# Nanobody substitutions against Klebsiella pullulanase secretion component B

The target was pullulanase-specific type II secretion system component B from Klebsiella pneumoniae.

Target sequence: MDSDTLPPLRYSAHVYASLPEKRSIVLNGKAWTEGDSPLPNLVVEQIQQDVTIFSFNGTTFTLAALEDWPGGKIDEEPKEE

Starting nanobody, numbered sequentially along the chain: QVQLVESGGGLVQAGGSLRLSCAASGRTDSISTMGWFRQAPGKERDIVAAISWDSEWTYYADSVKGRFTISRDNAKNTVYLQMNSLKPEDTAVYYCNAQSLDYSEGRMTISWGQGTQVTVSS

All structures and binding changes described here were computational predictions, and none was measured.

## G106L/M108L

G106L/M108L, in CDR3, outperformed the starting design in silico and became the parent. Leu106 kept the glycine's backbone hydrogen bond to target Lys73 and added contact with Pro70. Leu108 retained the methionine's contacts with target Phe61 and Trp69 and its backbone bonds to Lys73 and Asp75, while also reaching Ile74. Extra nonpolar contact may have helped, though neither substitution could be credited alone.

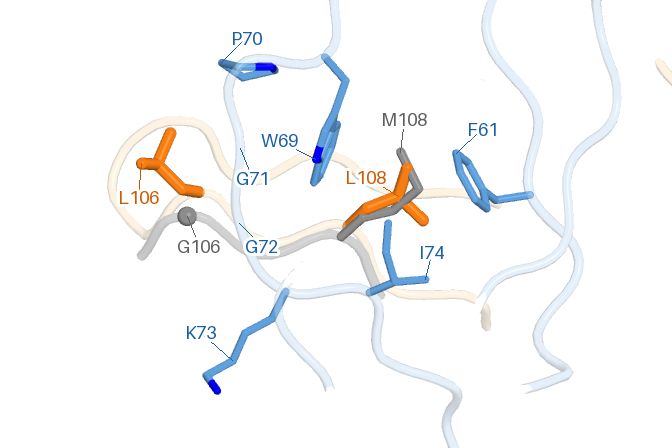
G106L/M108L, with old side chains in gray, new ones in orange, and target residues including Phe61, Trp69, Pro70 and Ile74 in blue. Each close-up shows one of several predicted models, with close polar atoms joined by dashes; the discussion ignores those that don't recur across predictions.

## L108P/S111I

L108P/S111I, also in CDR3, brought a large predicted loss, and no reliable complex emerged. In the parent, Leu108 bonded to the target backbone and Ser111 hydrogen-bonded to target Glu77. Proline lacks a backbone NH and isoleucine lacks a hydroxyl, so either could have disrupted the attachment.

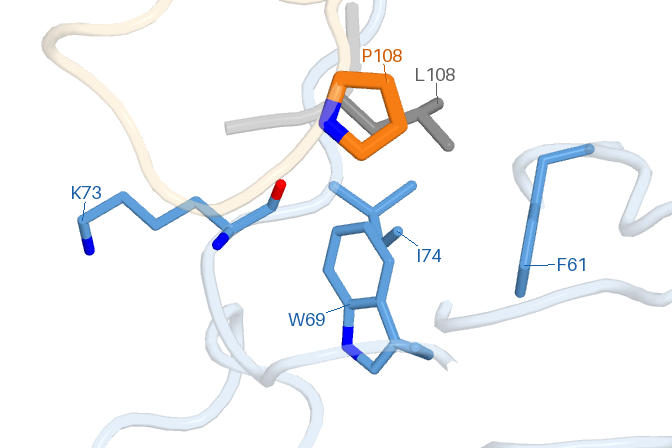
L108P laid onto the parent's pose, beside target Phe61, Trp69, Lys73 and Ile74.

## W57E/S111R

The modelled interaction got weaker with W57E/S111R. In CDR2, Trp57 had rested against target Asp50, Val51 and Ala64, whereas Glu57 found no lasting partner, and nearby Tyr59 lost its hydrogen bond to target Gln46. In CDR3, Arg111 replaced the serine's hydrogen bond to target Glu77 with a salt bridge. An acid seemed ill suited to that partly nonpolar, partly acidic patch, but the two effects were not separated.

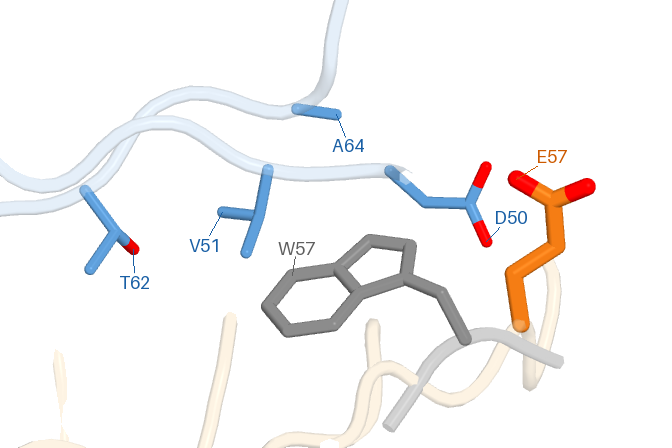
W57E beside target Asp50, Val51, Thr62 and Ala64.

## T33A/E56S

T33A/E56S gave a predicted gain and became the parent. CDR1 residue 33 only grazed target Thr62 before and after, and CDR2 residue 56 had no persistent contact in either form. Elsewhere, binder Trp57 reached target Thr62 and binder Thr109 bonded to target Asp75, while framework Trp112 lost target Glu76. Removing a negative charge near an acidic target may have helped, but the contacts offered no clear explanation.

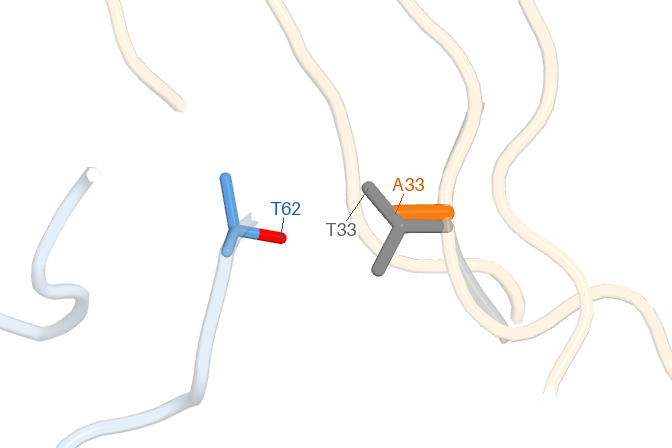
T33A beside target Thr62.

## L108V

The L108V mutant badly underperformed the parent in silico and could not be placed confidently on the target. Leu108 had reached from CDR3 to target Phe61, Trp69 and Ile74. Valine is also nonpolar, but it is shorter and branches next to the backbone, which suggested that this site needed reach and shape as well as hydrophobicity.

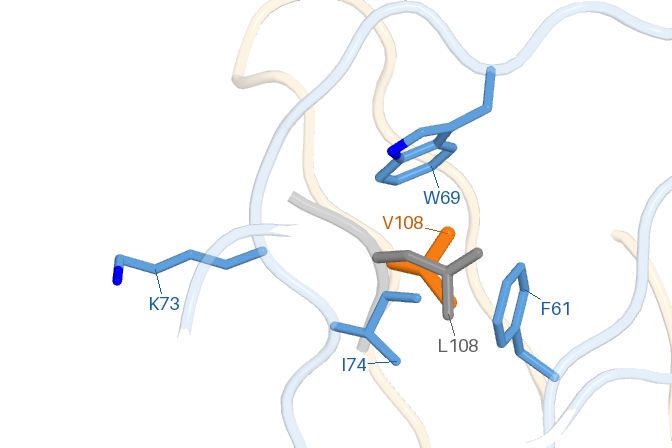
L108V with target Phe61, Trp69, Lys73 and Ile74.

## R107T/L108N

With R107T/L108N in CDR3, the modelled interaction became much weaker and the binding pose was uncertain. Threonine could not reproduce the salt bridge from Arg107 to target Asp75, and asparagine offered a polar amide where Leu108 had met the target's hydrophobic cluster. Either might have been enough to explain the result.

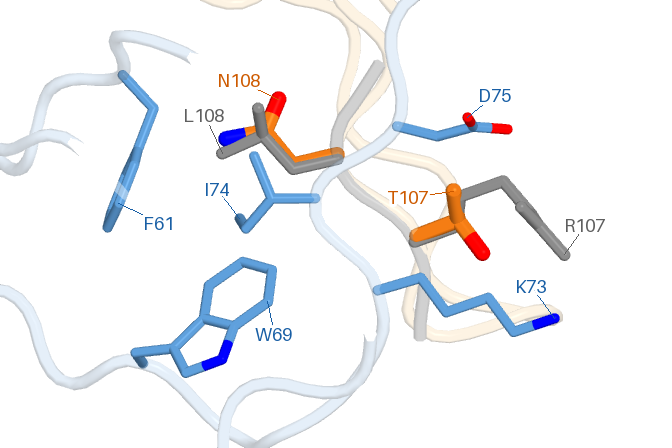
R107T/L108N with target Phe61, Trp69, Lys73, Ile74 and Asp75.

## Q99L

Q99L produced a large predicted loss, leaving no dependable model of the complex. Gln99, in CDR3, had touched target Phe61 and hydrogen-bonded to the backbone and side chain of Thr62. Leucine has similar bulk but no polar group in its side chain, so the glutamine's amide was probably an important anchor.

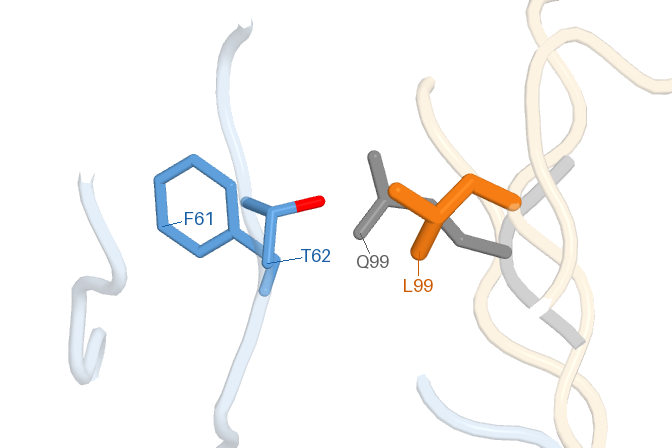
Q99L beside target Phe61 and Thr62.

## R107Y

In silico, R107Y fell far short of the parent. The CDR3 tyrosine still lay against target Lys73, but it exchanged the arginine's salt bridge to Asp75 for a neutral hydrogen bond. Binder Thr109 also lost its bond to that aspartate. This acidic stretch of the target appeared to need the positive charge at 107.

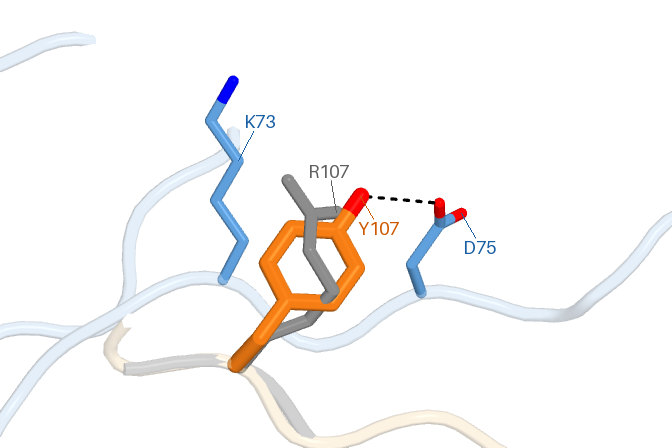
R107Y with target Lys73 and Asp75.

## Y59H/Q99I

Y59H/Q99I made the modelled interaction far weaker, and the nanobody shifted on the target. In CDR2, His59 kept none of the tyrosine's contacts with target Gln46, Gln48 and Ile53. In CDR3, Ile99 lay against target Thr59 and Thr60, leaving binder Ser32 to bond with target Thr62, and framework Phe37 lost target Thr60. The result fitted a need for an amide at 99, although His59 may have contributed.

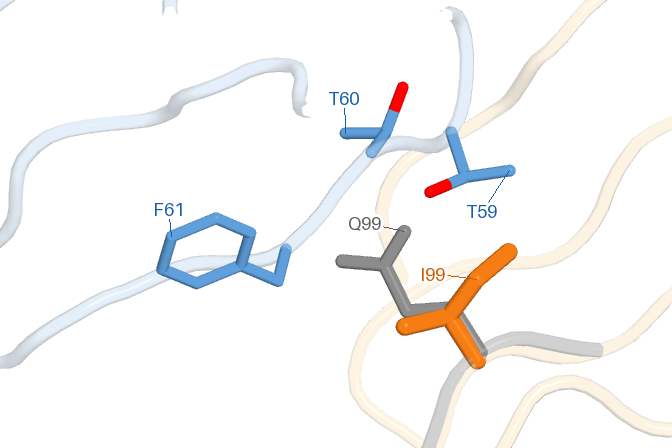
Q99I with target Thr59, Thr60 and Phe61, the parent laid onto the new pose.

## A33K/I110T

A large predicted loss followed A33K/I110T. Lys33, in CDR1, formed a new salt bridge with target Glu67. Thr110, in CDR3, kept the backbone bonds to target Asp75 and Glu77 but touched Phe61 in place of Thr59 and Glu76. Binder Phe37 and Trp57 also lost contacts. The long lysine may have crowded the interface, or threonine may have been too small and polar to replace isoleucine.

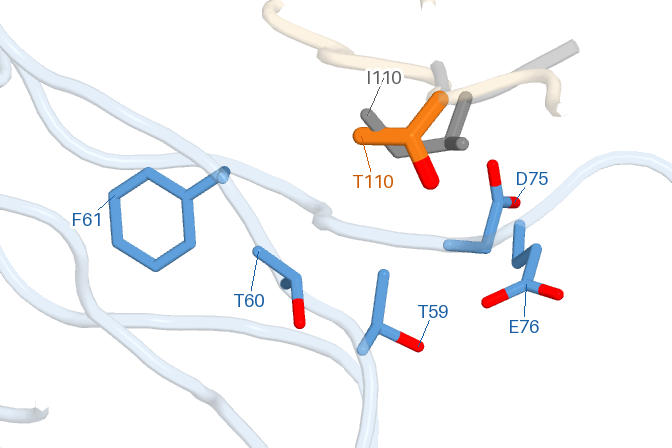
I110T with target Thr59, Thr60, Phe61, Asp75 and Glu76.

## S111R

On its own, S111R underperformed the parent in silico. The CDR3 arginine again traded the serine's hydrogen bond to target Glu77 for a salt bridge, and binder Trp112 regained a bond to target Glu76. The contacts did not explain the loss, though immobilizing a long, flexible side chain can be costly. This also meant that W57E need not have caused the earlier W57E/S111R result.

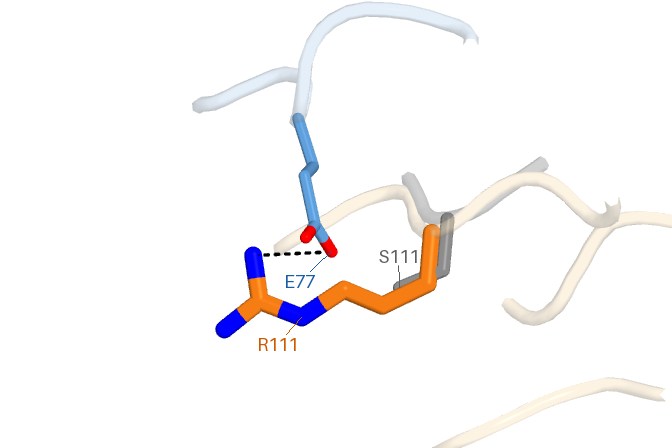
S111R beside target Glu77.

## L101Y

The modelled interaction got stronger with L101Y, which was carried forward as the parent. Leu101, in CDR3, had touched only target Trp69. Tyrosine kept that contact, extended to Pro70 and hydrogen-bonded to the backbone of Gly71, while binder Leu106 gave up its own contact with that proline. An aromatic ring with a polar tip probably suited a loop that offered both nonpolar rings and exposed backbone.

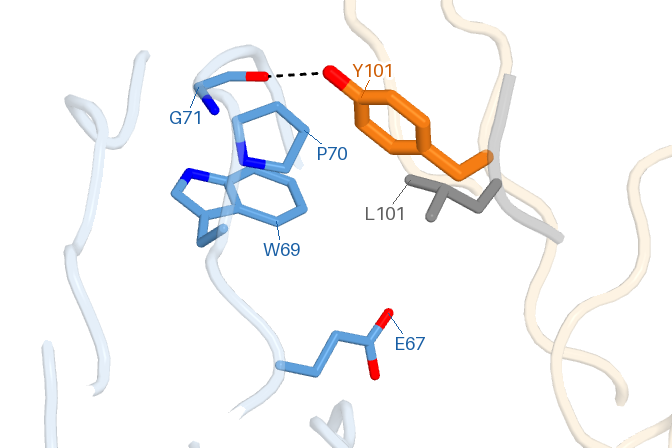
L101Y with target Glu67, Trp69, Pro70 and Gly71.

## I110N

I110N came with a large predicted loss. The CDR3 backbone stayed bonded to target Asp75 and Glu77, and asparagine added a hydrogen bond to the backbone of target Thr60, but the isoleucine's contacts with Thr59 and Glu76 disappeared. Nonpolar bulk seemed to matter more here than an extra polar bond, consistent with the mutant carrying Thr110.

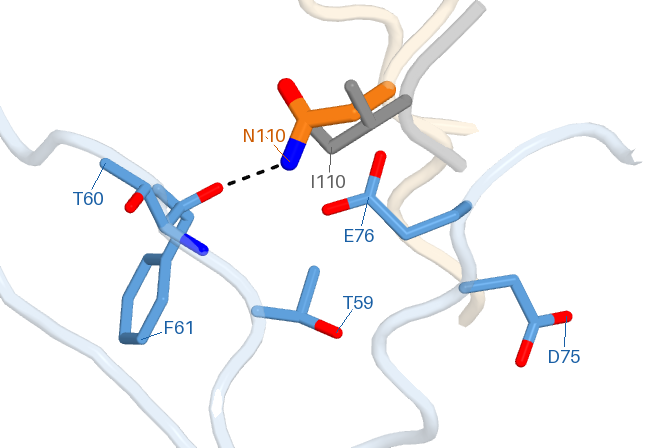
I110N with target Thr59, Thr60, Phe61, Asp75 and Glu76.

## L106G/L108M

L106G/L108M, which restored two starting CDR3 residues, left the modelled interaction about the same, and the parent was retained. Gly106 kept the backbone bond to target Lys73, and Met108 matched the leucine's contacts, including target Ile74. The earlier benefit of the leucine pair was no longer evident, perhaps because binder Tyr101 now covered target Pro70.

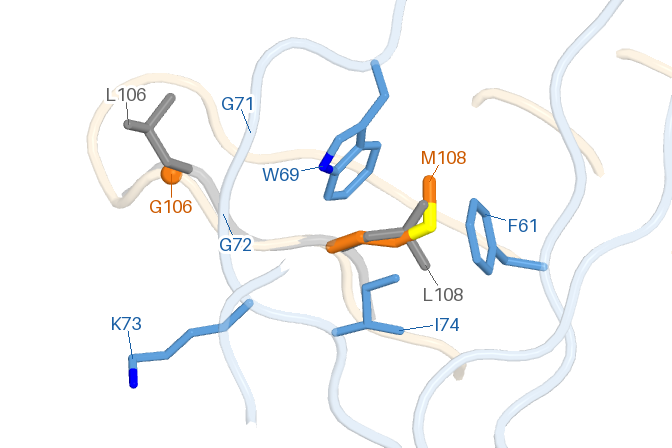
L106G/L108M with target Phe61, Trp69, Lys73 and Ile74.

## Y101E/L106F

The CDR3 mutant Y101E/L106F underperformed by a wide margin in silico. Glu101 lost the tyrosine's contacts with target Trp69, Pro70 and Gly71 and put a negative charge near Glu67. Phe106 made only the existing backbone bond to target Lys73. Lost ring contact and repulsion at 101 were the likelier causes, although the phenylalanine was not tested alone.

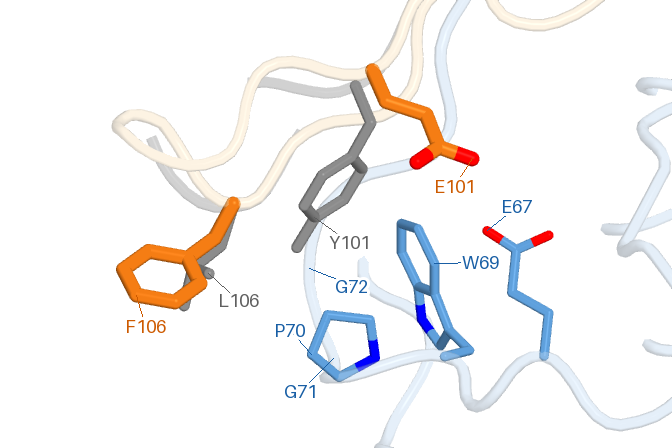
Y101E/L106F with target Glu67, Trp69, Pro70 and Gly71.

## W57L/T109I

For W57L/T109I, the predicted loss was large. In CDR2, Leu57 touched target Asp50 instead of Val51 and Thr62, where the tryptophan had rested. In CDR3, Ile109 lay against target Glu77 as threonine had. Leucine may have been too small to replace the broad indole ring, but removing a hydroxyl beside an acidic residue could also have been costly.

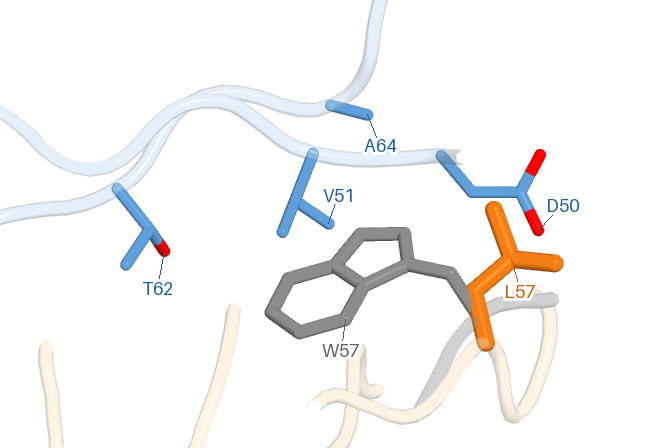
W57L with target Asp50, Val51, Thr62 and Ala64.

## Y101K/S111G

The modelled interaction weakened sharply with Y101K/S111G in CDR3, and no trustworthy pose was found. Lysine offered no ring to set against target Trp69 and Pro70. Glycine removed the hydroxyl that had bonded to target Glu77 and may have loosened the binder's backbone. Their separate shares remained unknown.

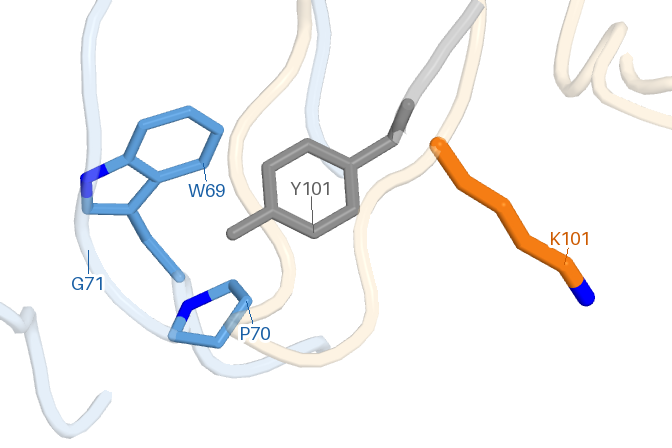
Y101K laid onto the parent's pose, beside target Trp69, Pro70 and Gly71.

## Y59F

Y59F performed about as well as the parent in silico and was not carried forward. The CDR2 phenylalanine lost the hydrogen bond to target Gln46 but still touched that residue, along with Gln48 and Ile53. The ring, more than its hydroxyl, appeared to be what served this target surface.

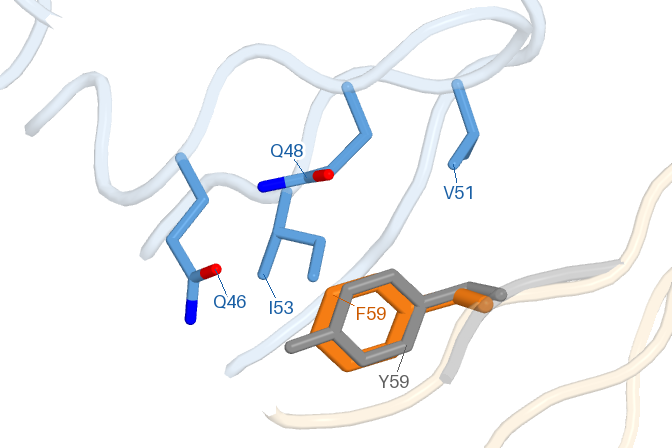
Y59F with target Gln46, Gln48, Val51 and Ile53.

## L108M

L108M yielded no appreciable predicted gain or loss, so the parent stayed. The CDR3 methionine reached target Phe61, Trp69 and Ile74 and kept the backbone bonds to Lys73 and Asp75. Unlike valine, it was apparently long enough to occupy the site as leucine did.

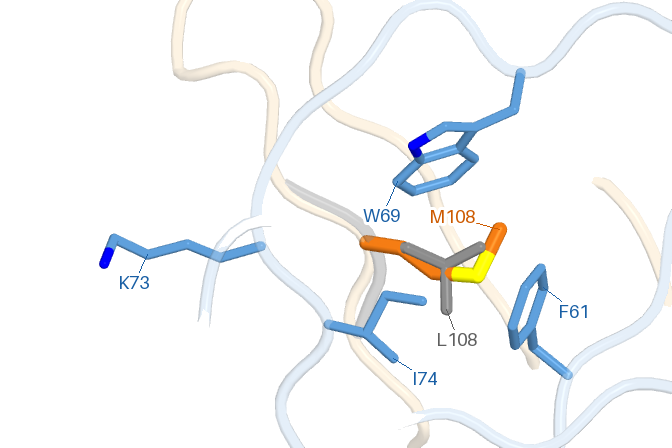
L108M with target Phe61, Trp69, Lys73 and Ile74.

## The final design

The best design carried T33A/E56S/L101Y/G106L/M108L. It far outperformed the starting nanobody in silico, and its interface was predicted with confidence.

Final sequence: QVQLVESGGGLVQAGGSLRLSCAASGRTDSISAMGWFRQAPGKERDIVAAISWDSSWTYYADSVKGRFTISRDNAKNTVYLQMNSLKPEDTAVYYCNAQSYDYSELRLTISWGQGTQVTVSS

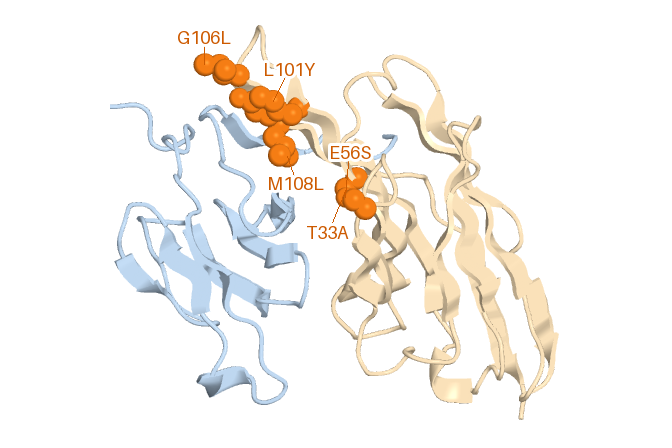
The whole final complex, with the target pale blue, the binder pale orange, and side chains that differ from the start as orange spheres.

## What the predictions favored

CDR3 carried most of the modelled interface, with the backbone of binder residues 106, 108 and 110 pairing with target Lys73, Asp75 and Glu77. Along this stretch, the predictions favored arginine at 107 for target Asp75, leucine or methionine at 108 for target Phe61, Trp69 and Ile74, and isoleucine at 110 for target Thr59 and Glu76. Serine was preferred to arginine at 111, while 106 tolerated glycine or leucine once binder Tyr101 was present.

Elsewhere in CDR3, they favored glutamine at 99 to bond with target Thr62, and tyrosine at 101 to cover target Trp69 and Pro70 and bond with Gly71. In CDR2, tyrosine or phenylalanine served at 59 against target Gln46, Gln48 and Ile53. Binder Trp57 and the Ala33/Ser56 pair were also favored, though only on evidence from paired substitutions.

The predictions argued against shortening 108, making 110 polar, removing the amide at 99 or losing the charge at 107. Mutants with proline at 108 or a charge at 101 also fared poorly, always alongside another substitution. A new salt bridge or hydrogen bond did not by itself secure a predicted gain, especially where nonpolar contact was lost with it.